The target was a nucleotidyltransferase family protein from Oligoflexus: MAIKISFDAQQLQEFCEEQKVKRLALFGSVLRDDFSPNSDIDVLVEFEEGQTPSLLWWPDMLERLSKIFGGRKVDLVTLKSLNPRLKPIVLAEAVNQYVQKR

The starting nanobody, numbered sequentially along its chain, was: QVQLVESGGGLVQAGGSLRLSCAASGRTSLLYPMGWFRQAPGKEREFVAAINLFDGSTYYADSVKGRFTISRDNAKNTVYLQMNSLKPEDTAVYYCAASKNGFDDNSHEALYSYWGQGTQVTVSS

Here is the predicted structure of the unmutated complex.
């Protein structure tokens, strides 16, 4: 499924390496034809074990991701904090953009 | 995108009651907590109450516990804050907030990605 936005993949890779991201995926409207200039970017993230950033740094991470995604508002959702009832739905549609190499 | 619109603020005498409403529109299906924060003049914005939209669990700041009740109406995509036994120190702009993340500590302002414009509540002595 093609994503409906362009972004600098190297900047995303650098962000993920700096923040100890294990996996980062896109989901929601960015994957569909109803994606518009006003649409948020829904991002699903999984951090390395024990590496989840504190909420004090959350705004800075969102700002960096927003710049990577063309200035759009980013809605960053961790896999652990996602409502368990919604996990299967989100995981079925999500498209990986970064997976940590091993 | 999610939009939040508050209503129900106003002027009320101490000991009185008000009910605030927050209507959510747009892509609301992934919203997890919704809640209320307030900011009095010259003070930092502080947590008031939150409700988990999926299981109905509620959370309250100690300063309002027993006096305020948060509730939801899923059919209307609306969250309410019933404020009873109001005191002059409850005077503030009240903001509705929402997030797609359910953290253990729903009282942190940084958790919330969506905010309303605020509604003024003034409690006279």
């Amino acid at each position: 499924m093609a994503i409906k936005i362009s972004f600098d993949a190297q900047q995303l890779q650098e962000f993920c390496e700096e923040q100890k991201v294990k996996r980062l995926a896109l989901f929601g409207s960015v994957l569909r034809d109803d994606f518009s200039p006003n649409s948020d970017i829904d991002v699903l993230v999984e951090f390395e074990e024990g590496q989840t950033p504190s909420l004090l740094w959350w705004p800075d991470m969102l700002e960096r991701l927003s710049k990577i995604f063309g200035g759009r508002k980013v809605d960053l959702v961790t896999l652990k904090s996602l409502n368990p009832r919604l996990k299967p739905i989100v995981l079925a549609e999500a498209v990986n953009q970064y997976v940590q190499k091993r | 995108q999610v939009q939040l619109v508050e209503s129900g603020g106003g002027l009320v005498q101490a000991g009185g009651s008000l009910r605030l409403s927050c209507a959510a529109s747009g892509r609301t299906s992934l919203l997890y907590p919704m809640g209320w924060f307030r900011q009095a003049p010259g003070k930092e914005r502080e947590f008031v109450a939150a409700i988990n939209l999926f299981d109905g669990s509620t959370y309250y700041a100690d300063s309002v516990k027993g006096r305020f009740t948060i509730s939801r109406d899923n059919a209307k995509n609306t969250v309410y804050l019933q404020m009873n036994s109001l005191k002059p120190e409850d005077t503030a702009v009240y903001y509705c907030a929402a997030s797609k993340n359910g953290f253990d500590d729903n009282s942190h302002e940084a958790l919330y990605s969506y905010w309303g414009q605020g509604t003024q509540v003034t409690v006279s002595s």

Nothing here was measured: every structure and every effect on binding is a prediction.

## Variant 1: Y32N

Y32N replaced a tyrosine in the binder's CDR1. Its contacts were unknown, because the starting design, the first incumbent, could not be placed reliably on the target. The variant's predicted binding underperformed the incumbent's. It had no reliable placement either, so contacts could not explain the loss.

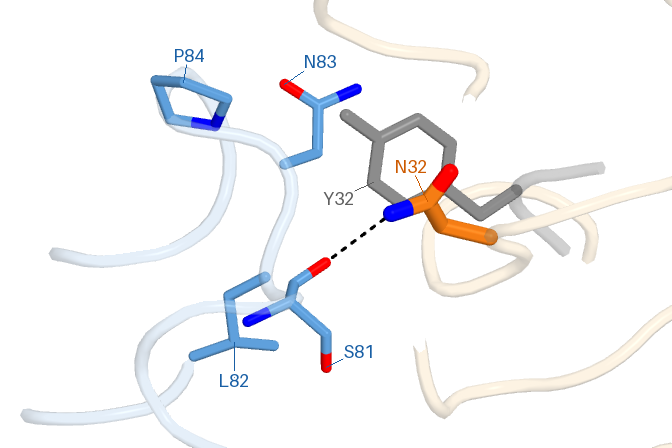
Y32N beside target S81, L82, N83 and P84, with the old side chain gray, the new one orange and target residues blue. Throughout, dashed lines are the polar contacts of just the one model drawn; a bond that most other predictions lack is treated as absent in the text.

## Variant 2: N101F

N101F put an aromatic ring in CDR3, where the asparagine had no established partners. Think of it as a predicted downgrade to binding. The pose remained uncertain, leaving the cause unclear.

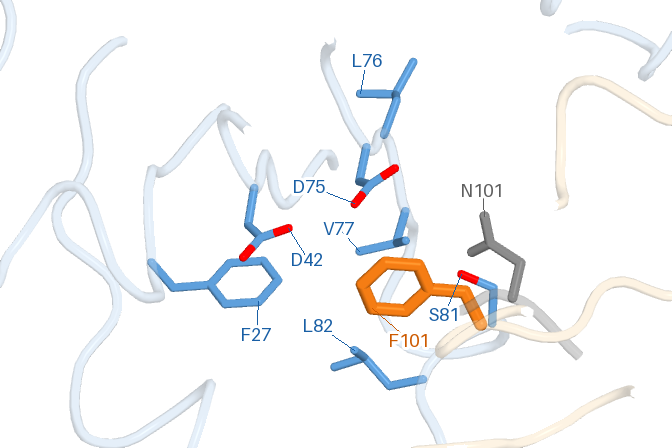
N101F among target residues including L76, V77, S81 and L82.

## Variant 3: G102N

G102N replaced the neighboring glycine, whose contacts were also unknown. Per the model, binding moved upward, and this variant became the incumbent. A credible pose emerged, with a hydrogen bond between the backbones of binder N102 and target S81. Replacing flexible glycine may have steadied the loop.

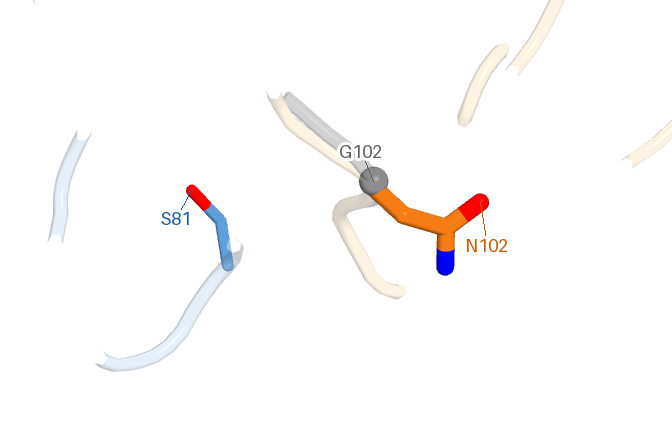
G102N beside target S81.

## Variant 4: N101M

N101M changed a CDR3 asparagine that hydrogen-bonded to target S81 and the backbones of L76 and T78, while resting against V77 and S81. Predicted binding paralleled that of the incumbent, which stayed.

Methionine gave up those bonds and lay against target V77, S81 and L82. Binder residues 29 to 31 gained backbone hydrogen bonds to target N83, but binder L30 and K100 lost some packing. Gains and losses apparently canceled.

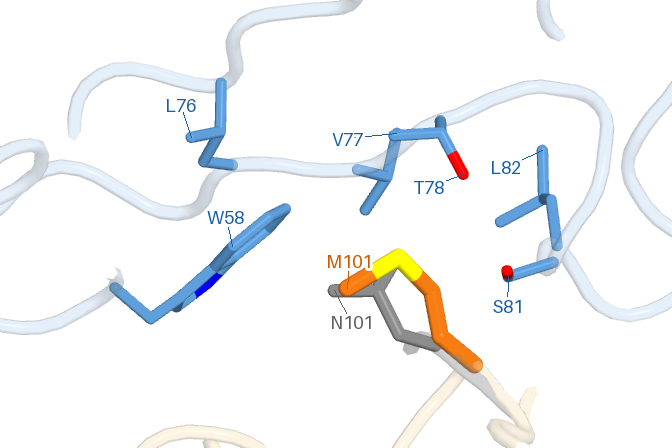
N101M with target W58, L76, V77, T78, S81 and L82.

## Variant 5: K100R

K100R altered a CDR3 lysine that formed salt bridges with target D42 and D75 and leaned on D75 and V77. The edit was a predicted downgrade. The pose became uncertain despite the conserved charge, perhaps because the larger arginine fitted poorly with its existing neighbors.

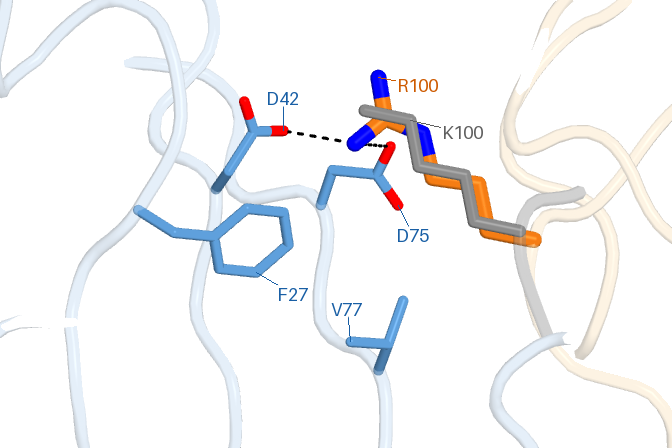
K100R with target F27, D42, D75 and V77.

## Variant 6: Y32T, K100R

Y32T removed a CDR1 ring lying against target L82 and N83, while K100R again replaced the lysine paired with target D42 and D75. Modelled binding moved sharply downward. No dependable pose remained. The drop exceeded that for K100R alone, suggesting that the tyrosine mattered.

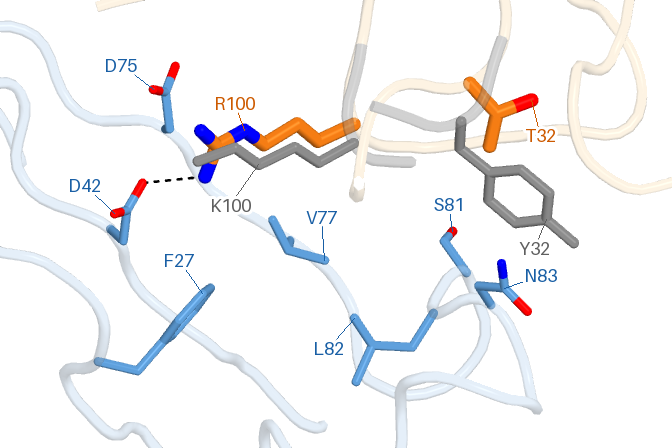
K100R and Y32T with target residues including D42, D75, L82 and N83.

## Variant 7: L30I, K100R, N101M

L30I changed a CDR1 leucine touching target F27, L86 and V90. With it came K100R, at the salt bridges, and N101M, at the asparagine bonded to target L76, T78 and S81. The variant's predicted binding outperformed the incumbent's, and all three edits were kept.

Binder I30 touched target L86, and residues 29 to 31 made backbone hydrogen bonds to target N83. Binder R100 kept both salt bridges, met target F27 and L86, and bonded backbone to backbone with N83. Binder M101 nestled against target W58, V77, S81 and L82. A possible repulsion between binder R27 and target R32 also disappeared.

Alone, K100R had hurt and N101M had been neutral, so their value probably depended on their neighbors. L30I was never tested separately.

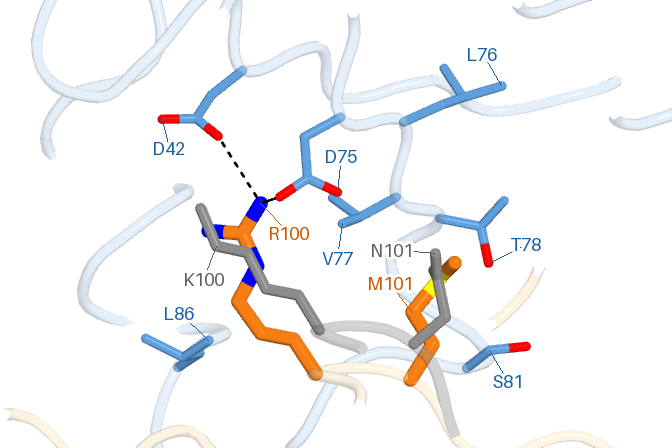
K100R and N101M with target residues including D42, D75, V77, S81 and L86.

## Variant 8: Y32I, F54L, M101Y

Y32I and F54L removed rings covering target L82 to P84 and N83 to R85, respectively, the latter from CDR2. M101Y replaced the methionine beside target W58 and V77. Together they were a large predicted downgrade. The binder could no longer be placed confidently. Losing Y32 or crowding position 101 may have contributed, but neither effect was isolated.

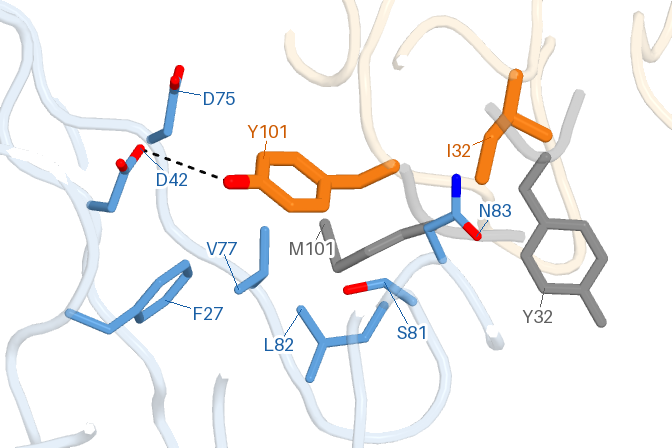
M101Y and Y32I with target residues including V77, S81, L82 and N83.

## Variant 9: S29A, Y32I, F103E

S29A changed a CDR1 serine whose backbone bonded to target N83, and Y32I removed the ring over target L82 to P84. F103E replaced a CDR3 ring against target L55, W58 and S81. Computed binding moved downward.

Binder A29 only grazed target N83, I32 retained only N83, and E103 hydrogen-bonded to target S81. Binder L31 and F54 also lost contacts. One new polar bond probably could not repay so much lost packing.

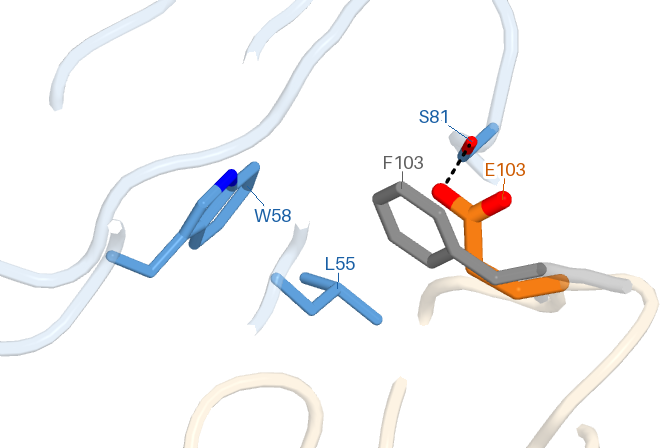
F103E with target L55, W58 and S81.

## Variant 10: S29R, F54L

S29R replaced the serine bonded to target N83, and F54L shrank the ring against target N83, P84 and R85. In the prediction, this variant outperformed the incumbent and succeeded it.

Binder R29 kept the backbone bond and lay along target R85, despite their like charges. Binder L54 touched only target P84. The long arginine may have added useful packing, though the edits were not separated.

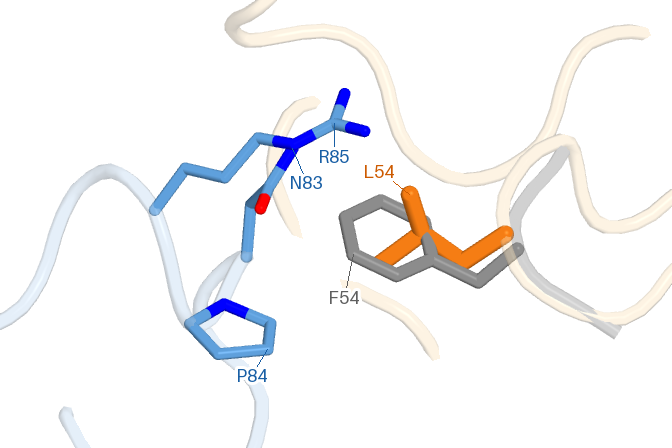
F54L with target N83, P84 and R85.

## Variant 11: S99G, N102W, H108I

In CDR3, S99G changed a serine with no lasting target contact, N102W the residue bonded to target S81, and H108I a histidine against target L55 and L56. Think of the set as a predicted upgrade; it was carried forward.

Binder G99 made no steady contact either, and W102 kept the backbone bond. Binder I108 touched target L55, while L111 gained contacts with target L55 and W58. Better coverage of this hydrophobic helix was a plausible cause, without credit to any single edit.

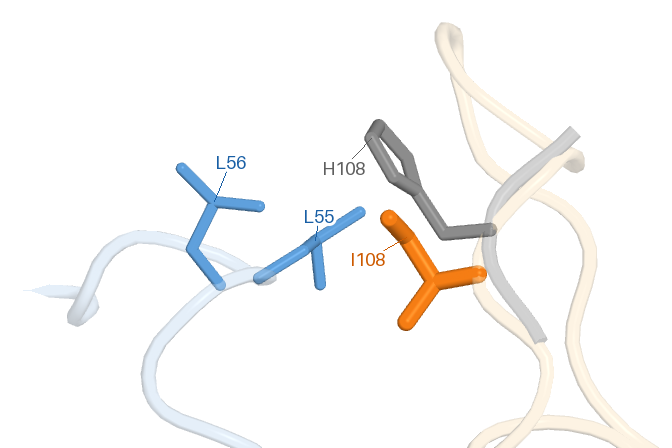
H108I with target L55 and L56.

## Variant 12: Y32S, R100A, I108Y

Y32S removed the ring over target L82 to P84, R100A removed the charge paired with target D42 and D75, and I108Y enlarged a residue against target L55. Per the model, binding fell steeply.

The binder adopted a different pose. Its S32 had no steady partner, A100 merely brushed target W58 and L76, and Y108 still met target L55. Losing two anchors together likely caused the shift.

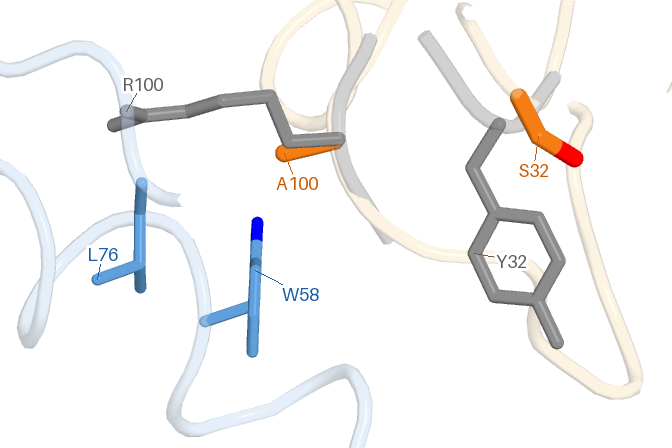
R100A and Y32S with target W58 and L76, the old binder laid onto the new pose.

## Variant 13: R29D, I108L, S113E

R29D reversed the charge beside target N83 and R85, and I108L reshaped the contact with target L55. S113E replaced a CDR3 serine hydrogen-bonded to target D75. Predicted binding fell short of the incumbent's.

Binder D29 scarcely reached target N83 or R85, so opposite charge brought no salt bridge. Binder L108 spread across target L55, W58 and P59, but E113 pressed a negative charge against target D75. That repulsion and the weakened CDR1 contact probably outweighed the extra packing.

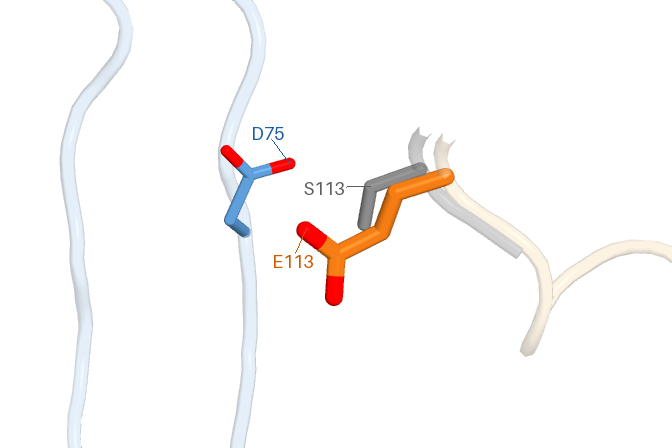
S113E beside target D75.

## Variant 14: I30D

I30D changed the CDR1 isoleucine that touched target L86 and bonded through its backbone to N83. This single edit was a large predicted downgrade.

Aspartate kept both contacts, but binder R100 lost target L86 and binder M101 lost target L82. Holding a charge against a hydrophobic surface, away from water, was probably costly even though the contacts looked similar.

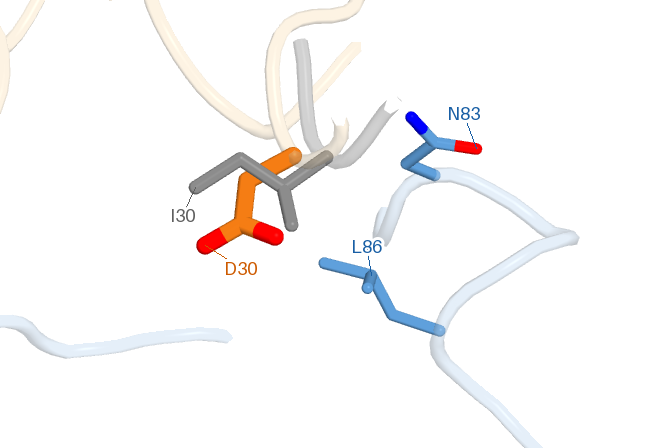
I30D with target N83 and L86.

## Variant 15: L54F, L111D

L54F restored the CDR2 ring where leucine now touched target N83, P84 and R85. L111D replaced a CDR3 leucine against target L55 and W58. Modelled binding moved far downward, and no trustworthy pose remained. Earlier incumbents had accommodated F54, making the charge at a hydrophobic contact the likelier cause.

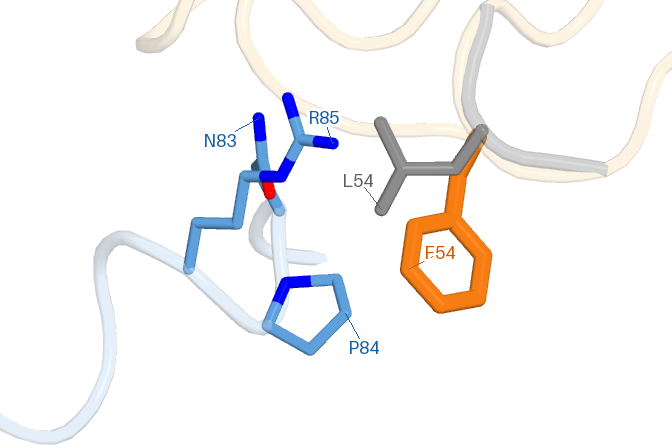
L54F with target N83, P84 and R85, the variant laid onto the earlier design's pose.

## Variant 16: Y32A, M101I, S113T

Y32A removed the ring over target L82 to P84. M101I and S113T put branched side chains in place of the methionine against target W58, V77, S81 and L82 and the serine bonded to target D75. The variant's predicted binding greatly underperformed the incumbent's. Its pose was unresolved and the cause could not be isolated, although every variant lacking Y32 had fared worse.

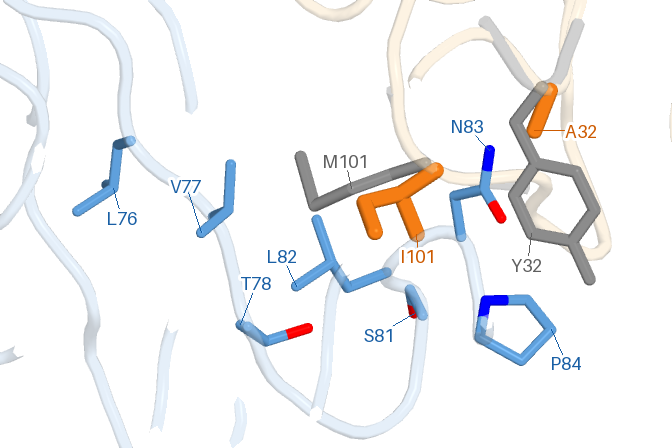
M101I and Y32A with target residues including V77, L82, N83 and P84, the variant laid onto the earlier design's pose.

## What the predictions favored

Variant 11 was the best overall, with a confidently modelled interface and far better predicted binding than the start. It carried S29R, L30I, F54L, S99G, K100R, N101M, G102W and H108I.

Its sequence was: QVQLVESGGGLVQAGGSLRLSCAASGRTRILYPMGWFRQAPGKEREFVAAINLLDGSTYYADSVKGRFTISRDNAKNTVYLQMNSLKPEDTAVYYCAAGRMWFDDNSIEALYSYWGQGTQVTVSS

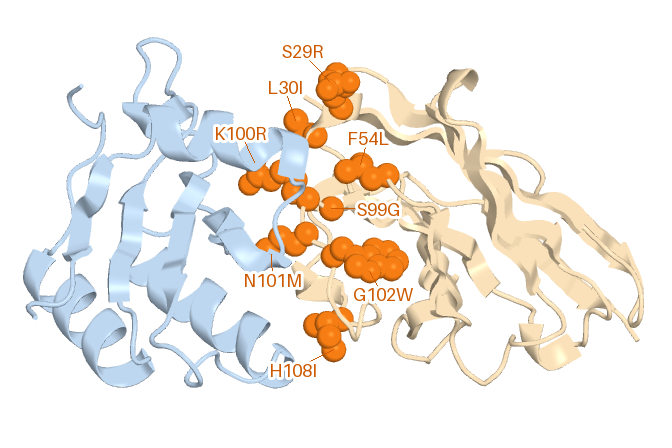
The final complex, with the target pale blue, the binder pale orange and side chains that differ from the start as orange spheres.

Around target L82 to L86, the predictions favored backbone hydrogen bonds from binder residues 29 to 31 to target N83, supported by a hydrophobic residue at 30 and tyrosine at 32. Arginine at 29 and leucine at 54 succeeded as a pair.

At target D42 and D75, they favored a positive charge at binder position 100 and a small hydrogen-bonding serine at 113. Arginine at 100 succeeded only alongside I30 and M101. Flexible methionine suited 101, where aromatic residues appeared only in losing variants, and a residue other than glycine at 102 supported the backbone bond to target S81.

Over target L55, W58 and P59, they favored hydrophobic cover from binder F103, I108, A110 and L111. They argued against removing Y32 or the charge at 100, and against acidic side chains facing hydrophobic surfaces or target D75, most clearly at binder position 30.